# Reading a nanobody interface with a DUF3781 protein

The target was a DUF3781 domain-containing protein from Flavobacteriales, and the sequence used may represent one domain of it. The binding site spanned helices, strands and loops, mixing hydrophobic side chains with polar and charged ones. The binder was a 124-residue nanobody (VHH).

Target sequence: MNIDKTKILNNICYTELVYNRINKKLKSNLTKSEIETMLFDIINETREKFFQKIGKNFYISNTENNIRITINSYTYRIITVDRITKIENKLIKDK

Starting binder: EVQLVESGGGVVQPGGSLRLSCAASGFTSNNVIMYWYRQAAGIERELIASINTYGFTDYVDSVKGRFTISRDNSENTMYLQMNSLRAEDTGLYYCAALEIIQYSDGSITAYSYWGQGTLVTVSS

All structures and changes in binding described here were predicted by computation, not observed in experiments. Numbering runs sequentially along each chain and follows no antibody scheme. Each mutant was made from, and compared with, the current lead, meaning the best design up to that point.

## CDR3 and the target's Arg83

Binding was predicted to fall after the mutation of Ala96 to Phe, at the base of CDR3. Alanine had only grazed the target's Leu91, and with phenylalanine the complex could not be modelled reliably. The ring may have lacked room, although no dependable structure was available to show this.

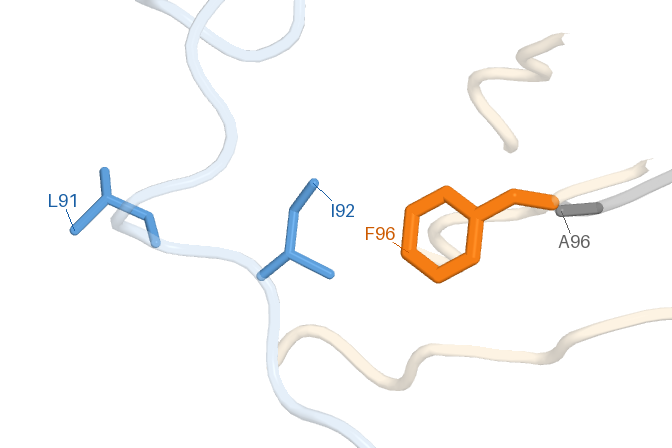
Ala96 to Phe near target Leu91 and Ile92, with the old side chain in gray, the new one in orange and target residues in blue. Dashes in these pictures mark polar contacts in a single prediction; the discussion ignores those that don't recur across predictions.

Introduced into the current lead, Ile108 to Val produced essentially no change in predicted binding. Both side chains rested against the target's Glu45, which suggested that a slightly smaller branched hydrocarbon could do the same job in CDR3. In the binder's framework, a hydrogen bond to target Asn89 passed from Tyr37 to the backbone of Leu47. The starting design remained the lead.

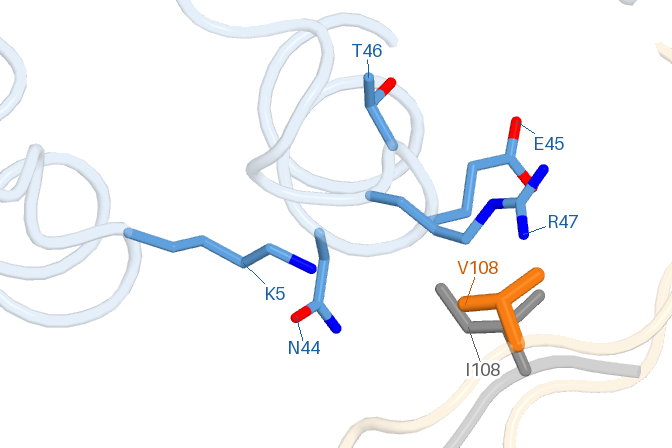
Ile108 to Val, with target Asn44, Glu45, Thr46 and Arg47.

Asp58 to Tyr, in CDR2, rendered the binder less potent in the prediction. Aspartate had formed a salt bridge with the target's Arg83, hydrogen-bonded to its Asn66 and leaned on its Ile87. The mutant had no trustworthy bound structure, but losing the negative charge opposite an arginine was a plausible cost.

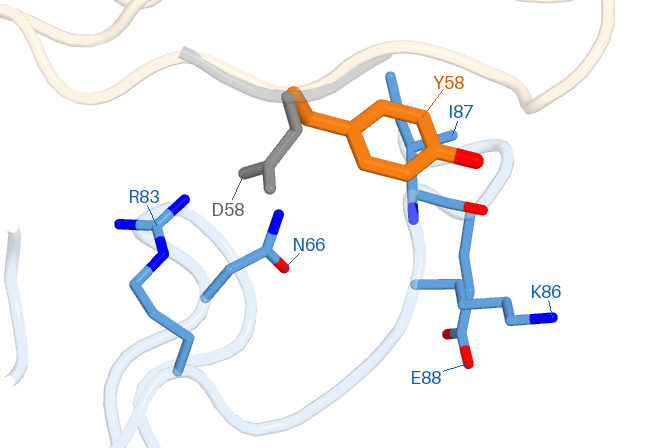
Asp58 to Tyr, overlaid on the lead's pose beside target Asn66, Arg83 and Ile87.

Gln102 to Tyr, in CDR3, was expected to lower affinity. Glutamine had hydrogen-bonded to both the backbone and the side chain of target Asn44. The mutant's placement was uncertain, so one could only infer that a rigid ring stood in poorly for a flexible amide.

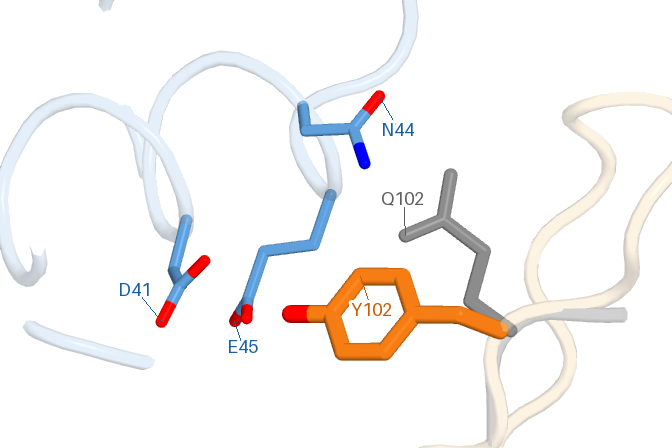
Gln102 to Tyr, overlaid on the lead's pose beside target Asp41, Asn44 and Glu45.

## CDR2, from the target's Leu26 to its Ile87

With Phe56 changed to Ile, the binder was predicted to be a far stronger hit than the current lead. Phenylalanine had lain against target Leu26, Ser28, Met38 and Ile67, whereas isoleucine touched only Leu26 and Met38. Nearby, binder Tyr54 exchanged its contact with target Ile42 for a hydrogen bond to Asp41. Binder Tyr35 and Tyr37 both met target Ile92, giving up a contact with Leu91 and a hydrogen bond to Asn89, respectively.

The compact side chain probably let the rest of the binder settle more favorably, so touching fewer residues was no handicap. This mutant became the lead.

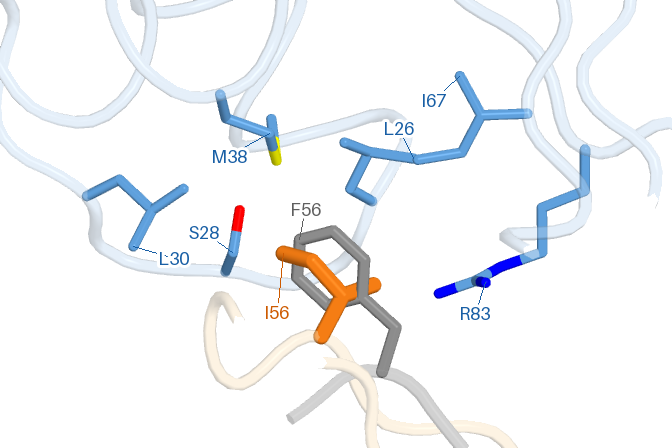
Phe56 to Ile, with target Leu26, Ser28, Leu30, Met38 and Ile67.

Predicted binding was reduced after the mutation of Asp58 to Phe. The ring made contact with target Asn66, Thr85 and Ile87, but the salt bridge to Arg83 disappeared and the binder shifted. Its Tyr35 and Tyr37 came away from target Ile92. New contacts, including a hydrogen bond from binder Ser50 to target Asn66, apparently did not repay these losses.

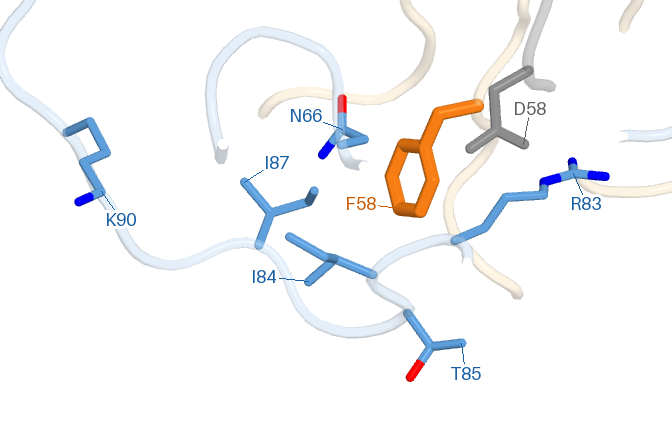
Asp58 to Phe, with target Asn66, Arg83, Thr85 and Ile87.

Introduced into the current lead, Ile56 to Trp produced a large loss in computed binding. Isoleucine had fitted against target Leu26 and Met38, while tryptophan yielded no convincing complex. Together with the phenylalanine comparison, this suggested that the patch accommodated bulky rings poorly, however hydrophobic they were.

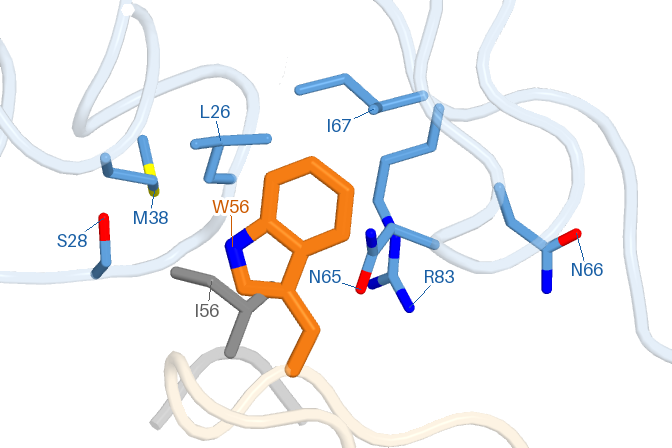
Ile56 to Trp, with target Leu26, Ser28, Met38 and Ile67.

Ser50 to Tyr, also in CDR2, rendered the binder more potent in the model. Serine had scarcely reached target Ile87. Tyrosine packed against Ile87 and Lys90 and hydrogen-bonded to Asn66 and Arg83, all on the target. It seemed to suit this mixed surface by offering a ring to the hydrocarbon parts and a hydroxyl to the polar groups beyond. The mutation was carried forward alongside Ile56.

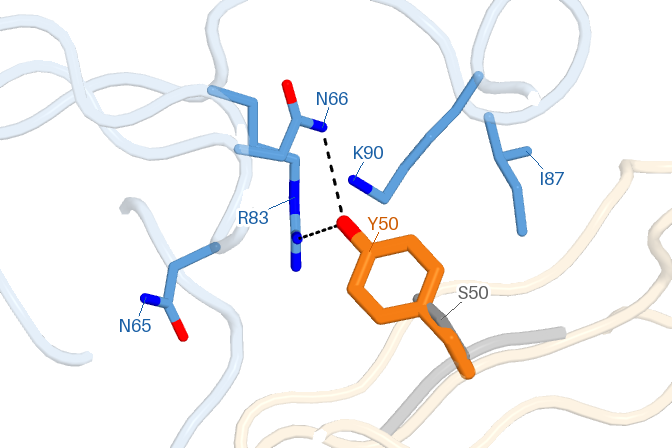
Ser50 to Tyr, with target Asn66, Arg83, Ile87 and Lys90.

## The target's Glu45 region and the CDR2 face

Ile108 to Gln was expected to lower affinity. In the current lead, isoleucine lay along target Glu45, Thr46 and Arg47, and its backbone hydrogen-bonded to Arg47. Glutamine merely brushed target Glu45 and Glu64, and binder Gln102 lost a hydrogen bond to target Asn44. Since valine had been tolerated earlier, a branched nonpolar side chain probably helped seat this stretch of CDR3.

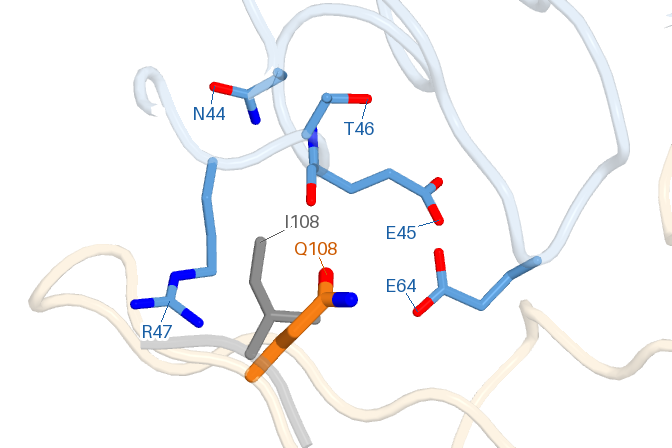
Ile108 to Gln, with target Glu45, Thr46, Arg47 and Glu64.

The binder carrying Ile56 to Tyr was predicted to be a far weaker hit than the current lead. No reliable arrangement emerged to show what replaced isoleucine's contacts with target Leu26 and Met38. Phenylalanine, tryptophan and tyrosine had now all ranked well below isoleucine, pointing to size and shape as the likely constraint.

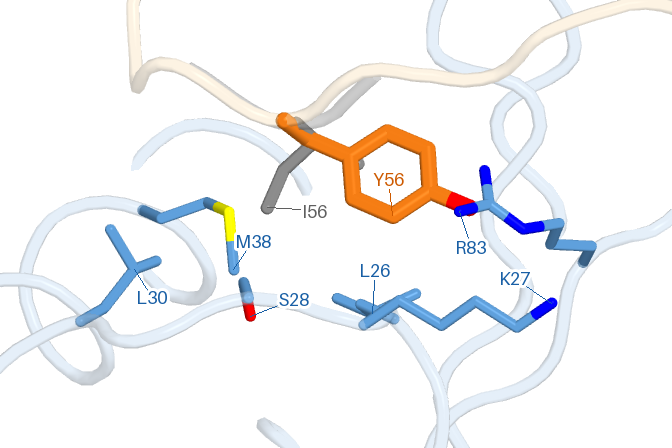
Ile56 to Tyr, overlaid on the lead's pose beside target Leu26, Leu30 and Met38.

Computed binding dropped sharply after the mutation of Tyr50 to His. Histidine still touched target Ile87, but lost the contact with Lys90 and the hydrogen bonds to Asn66 and Arg83. An aromatic ring alone appeared insufficient, perhaps because the shorter side chain could not place a polar group where tyrosine's hydroxyl had been.

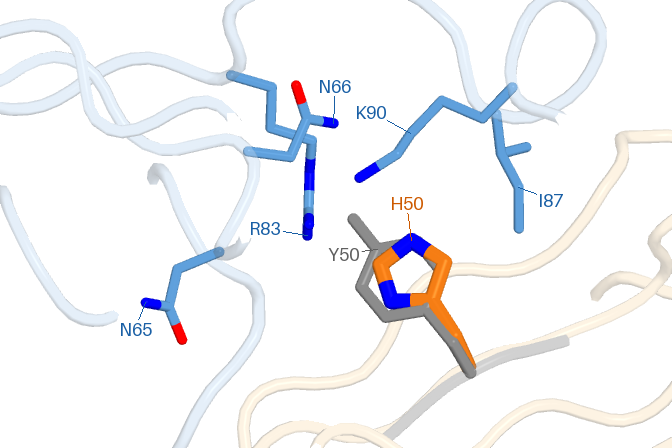
Tyr50 to His, with target Asn66, Arg83, Ile87 and Lys90.

Placed in the current lead, Tyr54 to Met produced a large predicted loss in binding. This CDR2 tyrosine had rested on target Met38 and Asp41 while hydrogen-bonding to the latter. The mutant could not be positioned with confidence. Methionine offered neither a flat ring nor a hydrogen-bond donor, and either absence could have mattered.

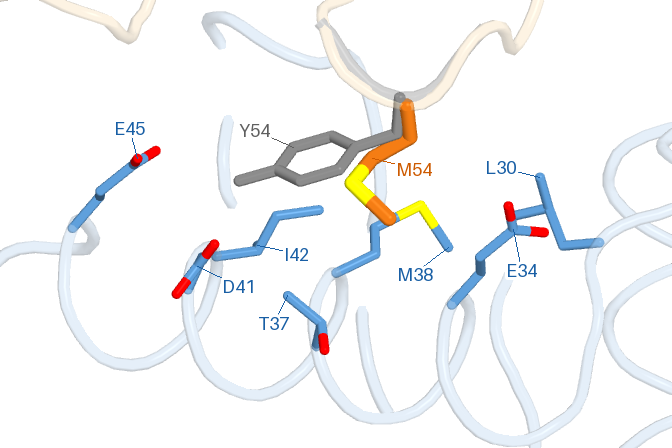
Tyr54 to Met, overlaid on the lead's pose beside target Met38, Asp41 and Ile42.

## CDR1 opposite the target's Glu45

Asn31 to Ser was predicted to render the binder more potent. Both residues hydrogen-bonded to target Glu45, and in the mutant the binder's Ile100, in CDR3, also packed against that glutamate. The smaller serine may have allowed a closer approach, although the contacts explained the gain only in part. Ser31 joined Tyr50 and Ile56 in the lead.

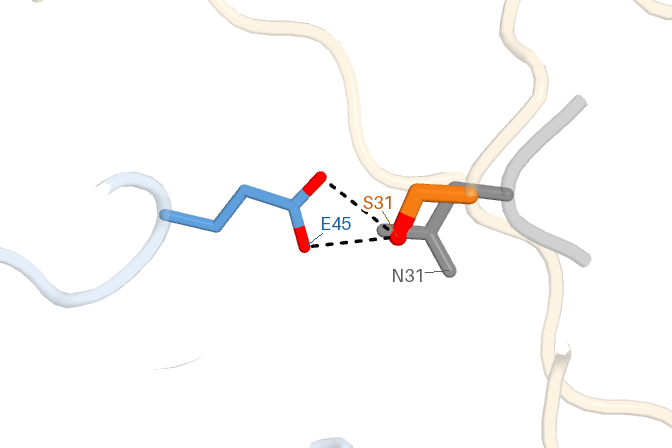
Asn31 to Ser, with target Glu45.

## CDR2 and the target's Asp41, Asn66 and Arg83

Tyr50 to Asp was expected to lower affinity greatly. Aspartate kept a hydrogen bond to target Asn66 but no longer engaged Arg83, Ile87 or Lys90. In the binder's framework, Leu47 lost contact with target Ile87 and Lys90, and Tyr37 lost its hydrogen bond to the backbone of target Ile92. Despite the basic residues nearby, the new acid formed no salt bridge, so reach and packing probably counted for more than charge here.

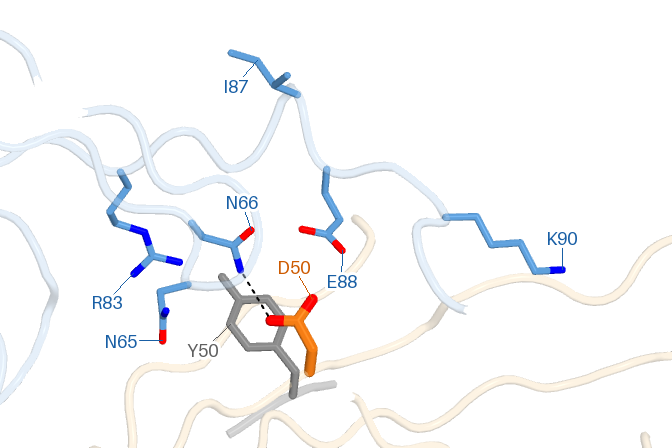
Tyr50 to Asp, with target Asn66, Arg83, Ile87 and Lys90.

With Tyr54 changed to Gly, the binder was a much weaker predicted hit than the current lead. Glycine removed the whole side chain that had met target Met38 and Asp41, and no dependable binding mode was found. Added flexibility in the loop may have compounded the loss of those contacts.

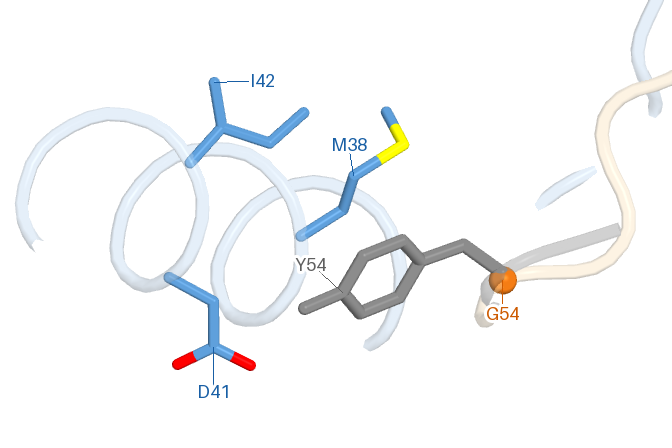
Tyr54 to Gly, overlaid on the lead's pose beside target Met38, Asp41 and Ile42.

Modelled binding was greatly reduced after the mutation of Asp58 to Trp. Where aspartate had paired with target Arg83 and touched Ile87, tryptophan made only glancing contact with the arginine. Binder Tyr35 and Tyr37 also switched from target Ile92 to Leu91, and Tyr37 lost its hydrogen bond to the Ile92 backbone. Replacing the small acid with a large neutral ring thus seemed to disturb distant contacts too.

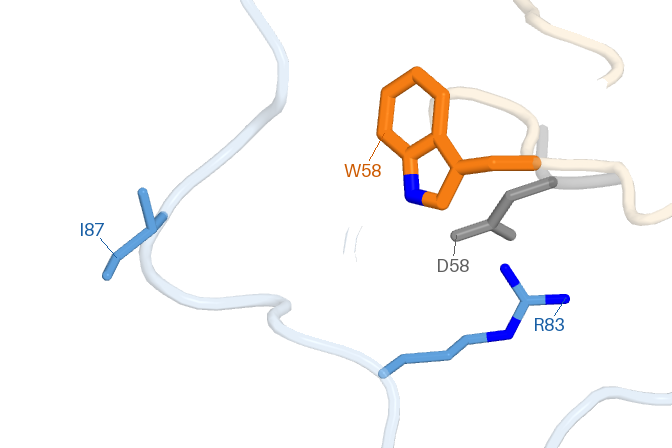
Asp58 to Trp, with target Arg83 and Ile87.

Introduced into the current lead, Tyr54 to Phe produced a large loss in predicted binding. The ring stayed against target Met38 and Asp41 and even added contacts with Ile42 and Asn65. However, the hydrogen bond to Asp41 was gone, and binder Ile100 parted from target Glu45. Because only the hydroxyl had been removed, this was the clearest evidence that its hydrogen bond mattered, a reading that also fitted methionine and glycine.

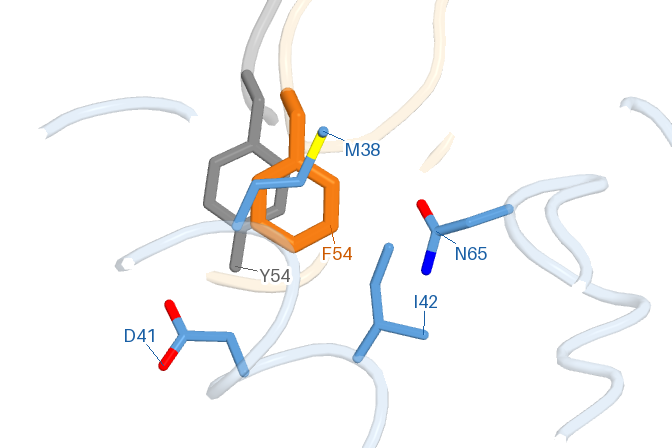
Tyr54 to Phe, with target Met38, Asp41, Ile42 and Asn65.

Asp58 to Ile rendered the binder far less potent in the prediction. Isoleucine could not reproduce the salt bridge to target Arg83, and the complex was too uncertain to interpret. With an aliphatic replacement ranking below aspartate just as the aromatic ones had, the missing charge was the simplest shared explanation, though all were also bulkier.

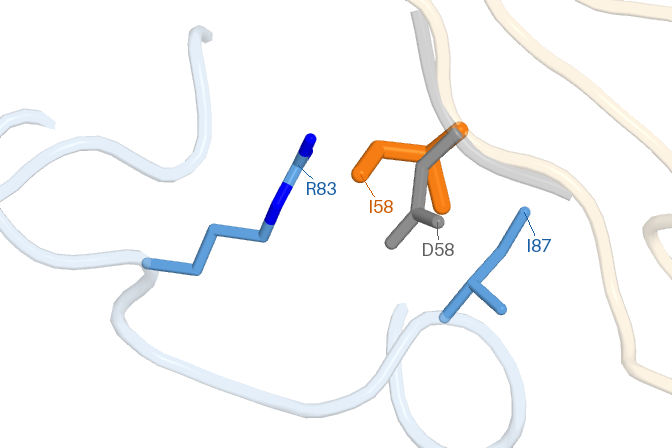
Asp58 to Ile, overlaid on the lead's pose beside target Arg83 and Ile87.

## The interface as a whole

The best design combined Phe56 to Ile, Ser50 to Tyr and Asn31 to Ser. Its predicted binding was far better than that of the start, and its interface was modelled with confidence.

Final binder: EVQLVESGGGVVQPGGSLRLSCAASGFTSNSVIMYWYRQAAGIERELIAYINTYGITDYVDSVKGRFTISRDNSENTMYLQMNSLRAEDTGLYYCAALEIIQYSDGSITAYSYWGQGTLVTVSS

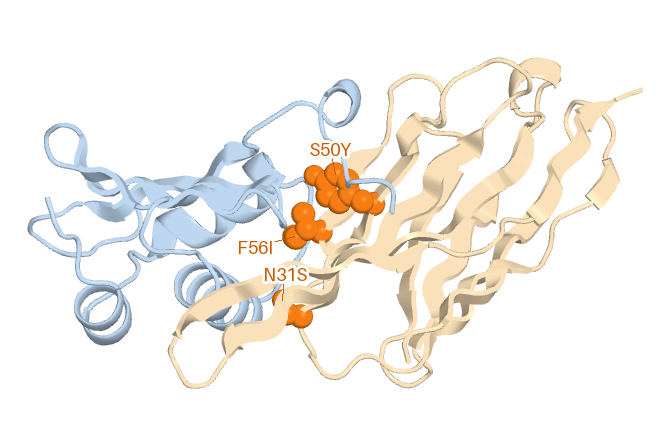
The whole final complex, with the target in pale blue, the binder in pale orange and the side chains that differ from the start as orange spheres.

The predictions favored an interface carried largely by CDR2. At binder position 56 they preferred compact, aliphatic isoleucine against target Leu26, Leu30 and Met38. At position 54 they favored tyrosine, with its ring on target Met38 and its hydroxyl bonded to Asp41. Position 50 also did best with tyrosine, which reached target Asn66 and Arg83 while covering Ile87 and Lys90. At position 58 they favored aspartate, paired with target Arg83.

Around this core, the predictions preferred a small hydrogen-bonding serine at binder position 31 facing target Glu45, glutamine at 102 facing target Asn44, and a branched hydrophobic residue at 108. The binder's Tyr35, Tyr37, Leu98, Ser112 and Trp114 gathered around target Ile92, although no mutation tested them directly.

The changes to avoid, by these predictions, were aromatic rings at binder positions 56, 96 and 102, a hydrophobic or aromatic replacement for Asp58, glutamine at 108, and any loss of tyrosine's combined ring and hydroxyl at 50 or 54.